# Mutating a nanobody against a DUF2188 protein

The target was a DUF2188 domain-containing protein from Rhodanobacteraceae.

Target sequence: MPRHTIEYHIADMDGSWGIFREGVQIAARTDAADAIAFANFFADRETLIAAHPVRVSADVYLHRELRRMRNAA

Starting nanobody, numbered sequentially along the chain: QWQLVESGGGLVQAGGSLRLSCTASGRDSNVVIDGWYRQTAGNEREWVAFIFINGKIFYADSVKGRFTISRDNAKNTVYLQMNSLKPEDTAVYYCARITWDEEELTLYIYWGQGTPVTVSS

The two are predicted to dock like this:
């Protein structure tokens, strides 16, 4: 039986960052850092409770921003 | 594999100050964010402050103006200076590190063990 990983996904929503759990939007934030913090807060809570792994992923727009941040460092 | 070690917690009177430290040991990786969370009784963990690898800083509204996050890259250490402490700041404080795996397109979070802070009135 394949192990199910609970996915929190952050995606650009035309002027905001949507946060999705297993494909269902649970929040939106205007700042990328706030979106990352929000998603990780819920993922952390679920990791403490659930027997399944939990991960946080992002769309191509957030990945490009993370790359820019790393390159500017 | 990294280990994150917090220190600096303790008991302090309201209005006082504490400085928390979080030192990462082990091999460097794809770190993009260092930060602090806190958890009060009743199992509510809340975000406190983030510092991005490019130096951008962001605070939760409840701590703006009172807490300051900083990073010393030479010591691989992140600090949280907590001033004007209130009883509501009582919590276990966790440092956190977020890495980005470009191949898997995944963000990973790593936690320290936590350092308790008690603010008495």
């Amino acid at each position: 039986m394949p192990r199910h990983t609970i996915e929190y996904h952050i995606a650009d929503m035309d002027g905001s960052w949507g946060i999705f759990r297993e494909g269902v939007q649970i929040a939106a934030r205007t700042d990328a850092a706030d979106a990352i913090a929000f998603a990780n807060f819920f993922a952390d809570r679920e990791t403490l409770i659930a027997a399944h792994p939990v991960r946080v992923s992002a769309d191509v727009y957030l990945h490009r921003e993370l790359r820019r941040m790393r390159n500017a460092a | 594999q990294w280990q994150l070690v917090e220190s600096g917690g303790g008991l302090v009177q309201a209005g006082g100050s504490l400085r928390l430290s979080c030192t990462a040991s082990g091999r460097d990786s794809n770190v993009v964010i260092d930060g602090w969370y806190r958890q009060t009784a009743g199992n509510e963990r809340e975000w406190v402050a983030f510092i991005f690898i490019n130096g951008k800083i962001f605070y939760a509204d409840s701590v703006k103006g009172r807490f300051t996050i900083s990073r010393d890259n030479a010591k691989n250490t992140v600090y949280l200076q907590m001033n004007s402490l209130k009883p509501e700041d009582t919590a276990v404080y966790y440092c956190a590190r977020i890495t980005w795996d470009e191949e898997e397109l995944t963000l990973y979070i790593y936690w320290g063990q936590g350092t308790p802070v008690t603010v008495s009135s």

None of these binders was made or tested, so every structure and binding effect is a prediction.

## 1. Ile33 in CDR1

With tyrosine in place of the binder's Ile33, predicted binding was essentially unchanged. Both side chains rested against target Ile36, while packing elsewhere showed a mix of gains and losses. The starting sequence remained the working design.

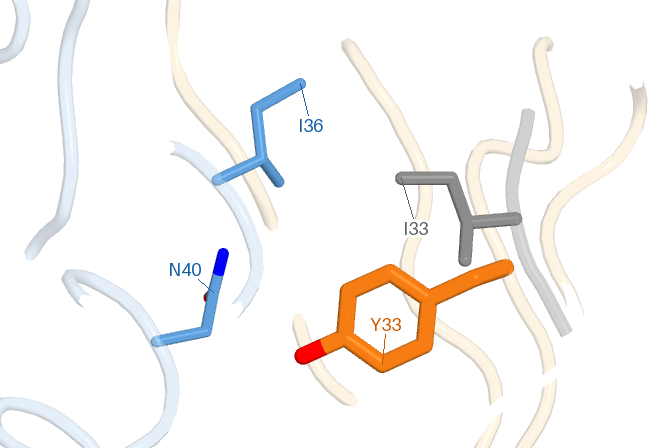
Tyrosine (orange) in place of Ile33 (gray), with target Ile36 and Asn40 in blue. Throughout, dashed lines are the polar contacts of just the one model drawn; the text follows the consensus of the predictions, so the two can differ.

## 2. Phe58 and Ile109

This mutant had leucine in place of Phe58 in CDR2 and threonine in place of Ile109 in CDR3. Predicted affinity increased. Position 58 moved its contact from target Ala33 to Asp34, and the threonine formed a hydrogen bond with target Asn40, which isoleucine had only touched. A hydroxyl plausibly suited that polar neighbor, but neither mutation was tried alone. Both entered the working design.

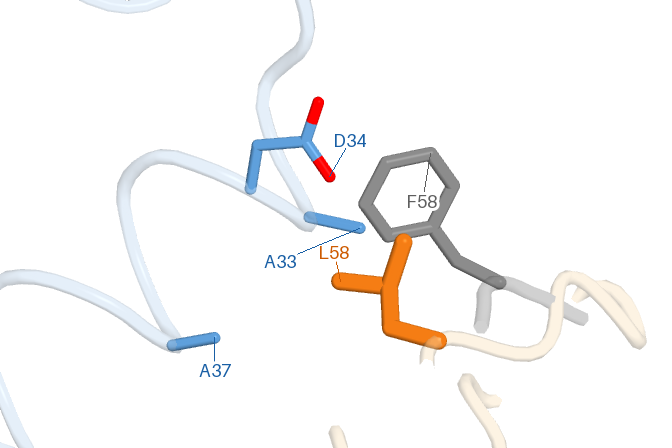
Leucine in place of Phe58, near target Ala33, Asp34 and Ala37.

## 3. Asn30 and Leu105

Aspartate in place of Asn30 in CDR1, together with isoleucine in place of Leu105 in CDR3, was disfavored by the calculation. Asp30 turned a hydrogen bond with target Arg70 into a salt bridge. Ile105 still lay against target His63 but lacked leucine's backbone hydrogen bond to Ala58. That loss may have outweighed the new charge pair, and neither mutation was kept.

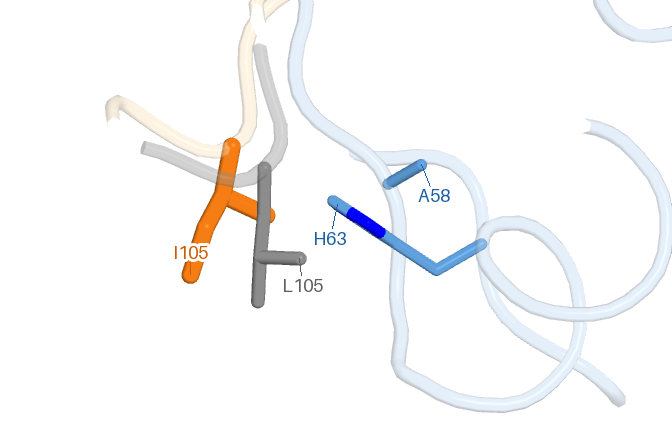
Isoleucine in place of Leu105, beside target Ala58 and His63.

## 4. Asp101 in CDR3

When phenylalanine stood in place of Asp101, computed binding went down. Neither side chain made lasting contact with the target, so the effect was probably indirect, perhaps through the shape of the loop. Among other shifts, the binder's Asn30 lost its hydrogen bond to target Arg70. The working design retained aspartate.

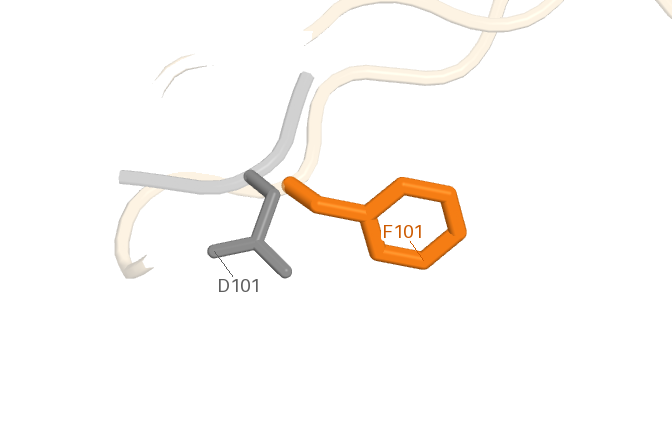
Phenylalanine in place of Asp101, with no target residue close enough to draw.

## 5. Leu107 in CDR3

Phenylalanine in place of Leu107 made the modelled interaction much stronger. Leucine had touched target Ile36 and Val56, with a backbone hydrogen bond to the latter. Phenylalanine preserved all of this and also reached target Asn40, Leu62 and Leu66. The larger ring appeared to fill a mostly hydrophobic pocket that leucine had left partly empty, and it joined the working design.

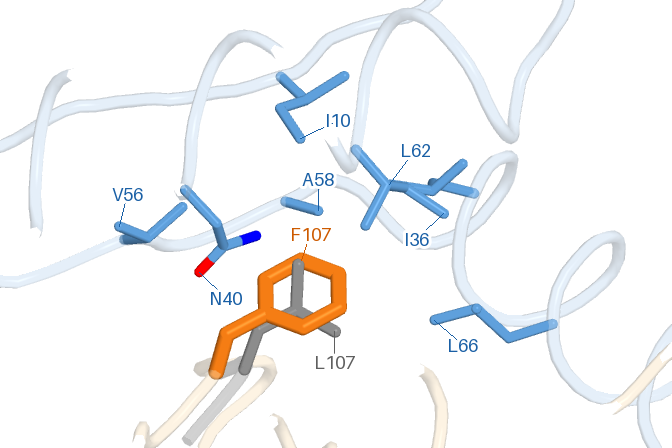
Phenylalanine in place of Leu107, among target Ile36, Asn40, Val56, Leu62 and Leu66.

## 6. Phe107 in CDR3

The next mutant carried asparagine in place of Phe107, and predicted affinity decreased sharply. The binder could no longer be placed reliably on the target, so no new contacts could be read. A small polar amide was presumably a poor substitute for a ring surrounded by hydrophobic side chains. Phe107 stayed.

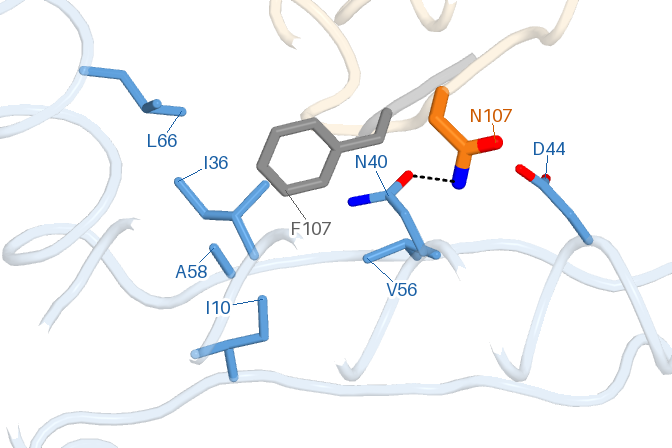
Asparagine in place of Phe107, with target Ile36, Asn40, Val56 and Leu66.

## 7. Lys56 and Phe107

With threonine in place of Lys56 in CDR2 and leucine in place of Phe107 in CDR3, predicted binding was far weaker. Threonine gave up lysine's salt bridges to target Asp31 and Asp34 and its contact with Ala33. Leucine fell short of target Asn40, Leu62 and Leu66. Undoing mutant 5 could account for a large drop by itself, so the cost of losing the lysine was unclear. Both mutations were dropped.

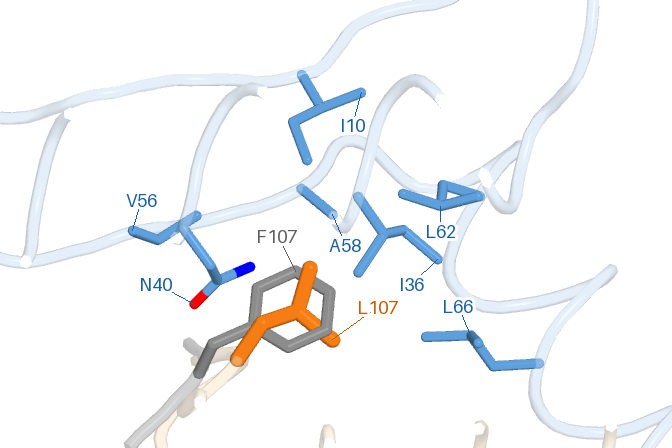
Leucine in place of Phe107, among target Ile36, Asn40, Val56, Leu62 and Leu66.

## 8. Ile98 in CDR3

Tyrosine in place of Ile98 was favored by the calculation. Like isoleucine, it lay against target Asn40, but it also extended to Asp44, touching it and forming a hydrogen bond. A longer side chain with a polar tip seemed well matched to this polar stretch of helix. Tyr98 was carried forward.

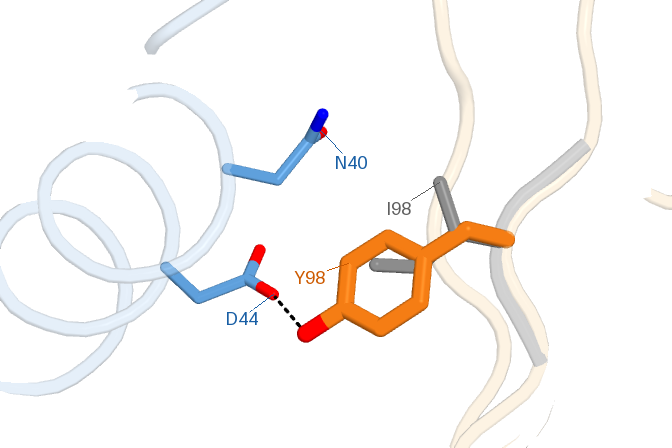
Tyrosine in place of Ile98, next to target Asn40 and Asp44.

## 9. Val32 and Ile53

This mutant combined alanine in place of Val32 in CDR1 with valine in place of Ile53 in CDR2. The modelled interaction got weaker. Ala32 only grazed target Leu66, where valine had packed, whereas Val53 kept isoleucine's contacts with target Met69 and Arg70. That hinted at position 32, although both side chains shrank and either could have contributed. Neither mutation was adopted.

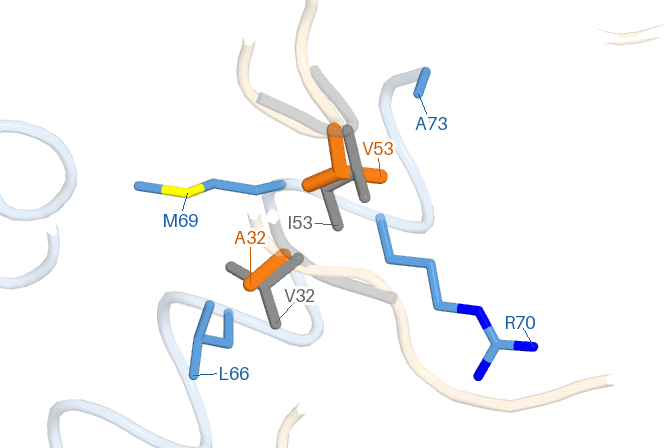
Alanine in place of Val32 and valine in place of Ile53, with target Leu66, Met69, Arg70 and Ala73.

## 10. Leu58 in CDR2

With tyrosine in place of Leu58, computed binding went down steeply. Leucine had only brushed target Asp34 and Ala37, while tyrosine pressed against Ala33 and hydrogen-bonded to Asp31. However, the binder's Lys56 lost its own contact with target Ala33 and its salt bridge to Asp34. The bulky ring may have displaced a more valuable neighbor, and the working design kept leucine.

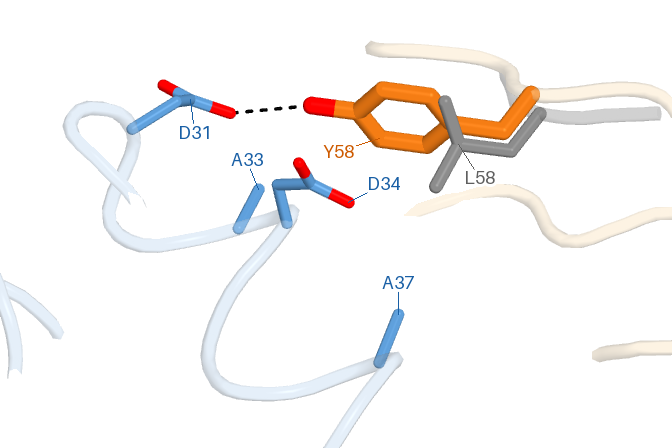
Tyrosine in place of Leu58, near target Asp31, Ala33, Asp34 and Ala37.

## 11. Phe50 in CDR2

Lysine in place of Phe50 was strongly disfavored by the calculation. The phenylalanine ring had covered target Ala37, which lysine hardly reached. The mutation probably both removed hydrophobic packing and put a charge against a nonpolar spot. Phe50 was retained.

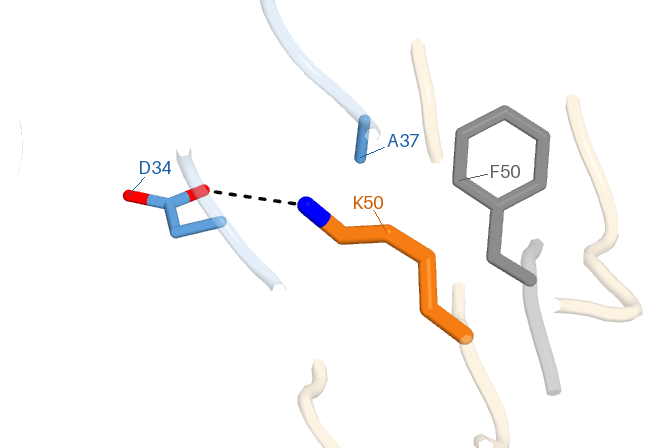
Lysine in place of Phe50, beside target Asp34 and Ala37.

## 12. Leu105 in CDR3

Isoleucine in place of Leu105 was now tried alone, and predicted binding was weaker. Isoleucine touched target Ala58 but lost leucine's backbone hydrogen bond to it, along with the contact to His63. The same bond had disappeared in mutant 3, suggesting that a side chain branched close to the backbone disturbed this pairing. Leucine stayed.

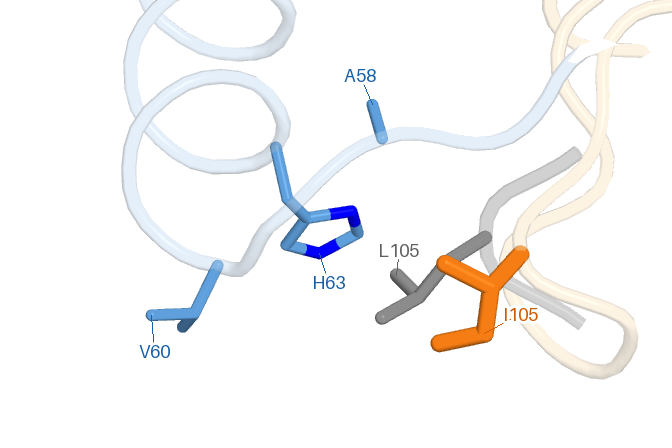
Isoleucine in place of Leu105, with target Ala58, Val60 and His63.

## 13. Trp100 in CDR3

Threonine in place of Trp100 caused a large decrease in predicted affinity. Threonine still touched and hydrogen-bonded to target His63, but it could not span to Ala58 and Leu66 as tryptophan had. The binder's Thr106 also lost its hydrogen bond to target Arg55. The breadth of the indole ring appeared to matter, and Trp100 was kept.

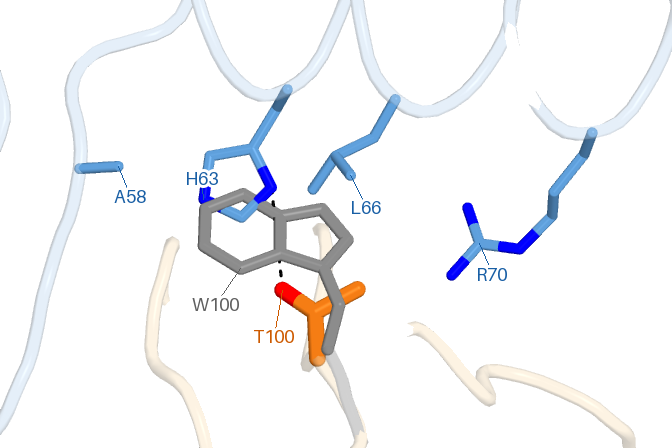
Threonine in place of Trp100, near target Ala58, His63, Leu66 and Arg70.

## 14. Asn54 in CDR2

Threonine in place of Asn54 left computed binding about level. Both small polar side chains leaned on target Met69, a contact that apparently did not require the amide. The working design was left as it was.

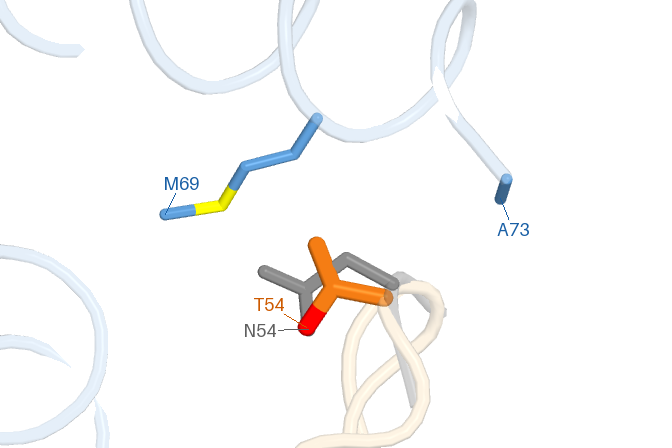
Threonine in place of Asn54, beside target Met69 and Ala73.

## 15. Lys56 and Trp100

Here threonine stood in place of Lys56 in CDR2 and valine in place of Trp100 in CDR3. The modelled interaction got much weaker. Thr56 again lacked the salt bridges to target Asp31 and Asp34, while Val100 touched target His63 and Leu66 but lost the Ala58 contact and the hydrogen bond to His63. Shrinking Trp100 had already been costly in mutant 13, so the lysine's share remained unresolved. Neither mutation went forward.

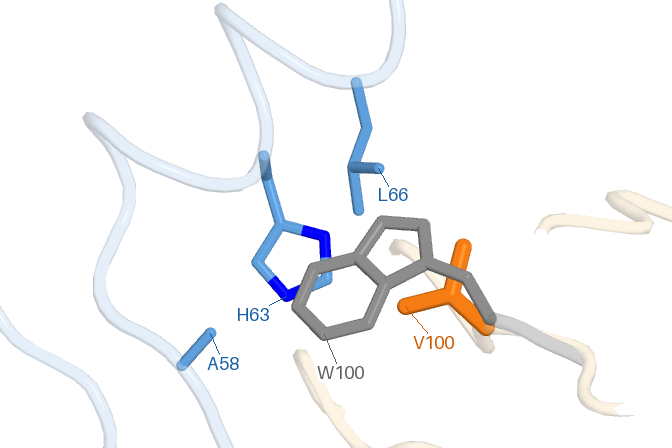
Valine in place of Trp100, with target Ala58, His63 and Leu66.

## 16. Ile33 in CDR1

Tyrosine in place of Ile33 was applied to the current working design, and computed binding went up. By this stage isoleucine only skimmed target Ile36, and tyrosine restored the packing. In mutant 1, isoleucine had still made that contact itself, which may explain why the same mutation was neutral there. The binder's Glu44 also gained packing against target Arg45. Tyr33 was adopted.

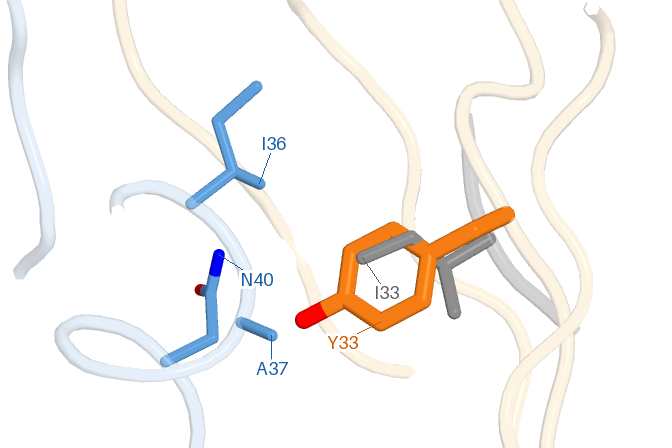
Tyrosine in place of Ile33, near target Ile36, Ala37 and Asn40.

## 17. Glu102 in CDR3

With aspartate in place of Glu102, predicted affinity hardly moved. The shorter acid stayed against target His63 but lost the salt bridge to Arg67, while the binder's Trp100 gained a hydrogen bond to His63. Perhaps these changes offset each other, or the bridge contributed little. Glutamate remained.

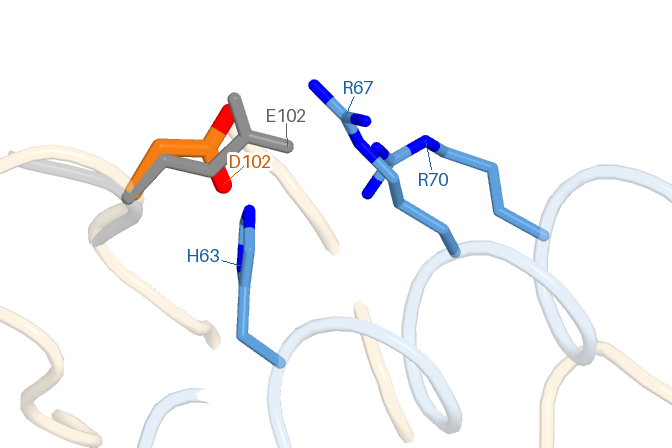
Aspartate in place of Glu102, with target His63, Arg67 and Arg70.

## 18. Tyr33 and Glu102

Arginine in place of Tyr33 in CDR1, paired with aspartate in place of Glu102 in CDR3, made predicted binding far weaker. Arginine traded packing on target Ile36 for a hydrogen bond to Asn40. The binder's Phe107 also lost touch with target Ile36, and its Tyr98 lost the hydrogen bond to target Asp44. Asp102 kept glutamate's contacts here and had been neutral alone, so arginine was the likelier cause. Both were discarded.

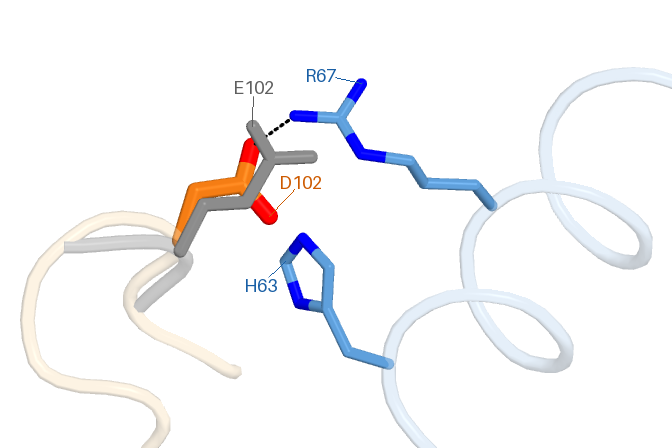
Aspartate in place of Glu102, beside target His63 and Arg67.

## What the predictions favor

The best design overall was mutant 16, with much stronger predicted binding than the start. It carried five new residues: Tyr33, Leu58, Tyr98, Phe107 and Thr109.

Final sequence: QWQLVESGGGLVQAGGSLRLSCTASGRDSNVVYDGWYRQTAGNEREWVAFIFINGKILYADSVKGRFTISRDNAKNTVYLQMNSLKPEDTAVYYCARYTWDEEELTFYTYWGQGTPVTVSS

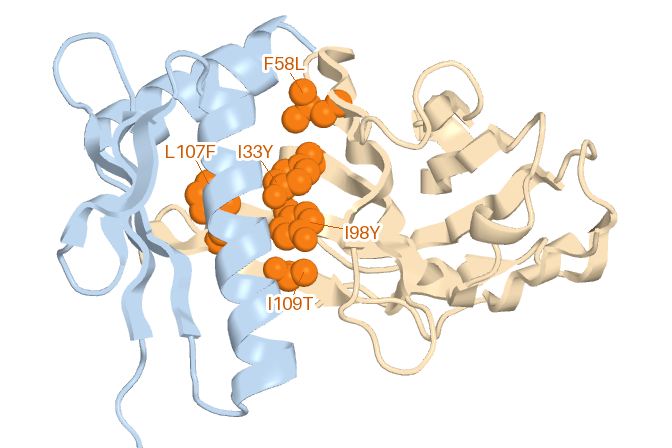
The final complex, with the target in pale blue, the binder in pale orange and the side chains that differ from the start as orange spheres.

Above all, the predictions favored aromatic side chains against the target's hydrophobic surface. The binder's Phe107 sat among target Ile36, Val56, Leu62 and Leu66, Trp100 spanned target Ala58, His63 and Leu66, and Phe50 covered target Ala37. Tyr33 against target Ile36 helped once the other mutations were present.

Around that core, the calculation favored tyrosine at binder position 98, within hydrogen-bonding reach of target Asp44, and leucine at 105, which preserved backbone pairing with target Ala58. Lys56 matched the charge of target Asp31 and Asp34, and Thr109 offered a hydroxyl near target Asn40 and Asp44, though neither was assessed alone. Binder positions 54 and 102 tolerated conservative swaps.

The predictions argued against smaller side chains at binder positions 100 and 107, lysine at 50, tyrosine at 58, phenylalanine at 101, isoleucine at 105, trimming 32 and 53 together, and probably arginine at 33. A new hydrogen bond or salt bridge did not rescue mutants that disturbed the contacts already in place.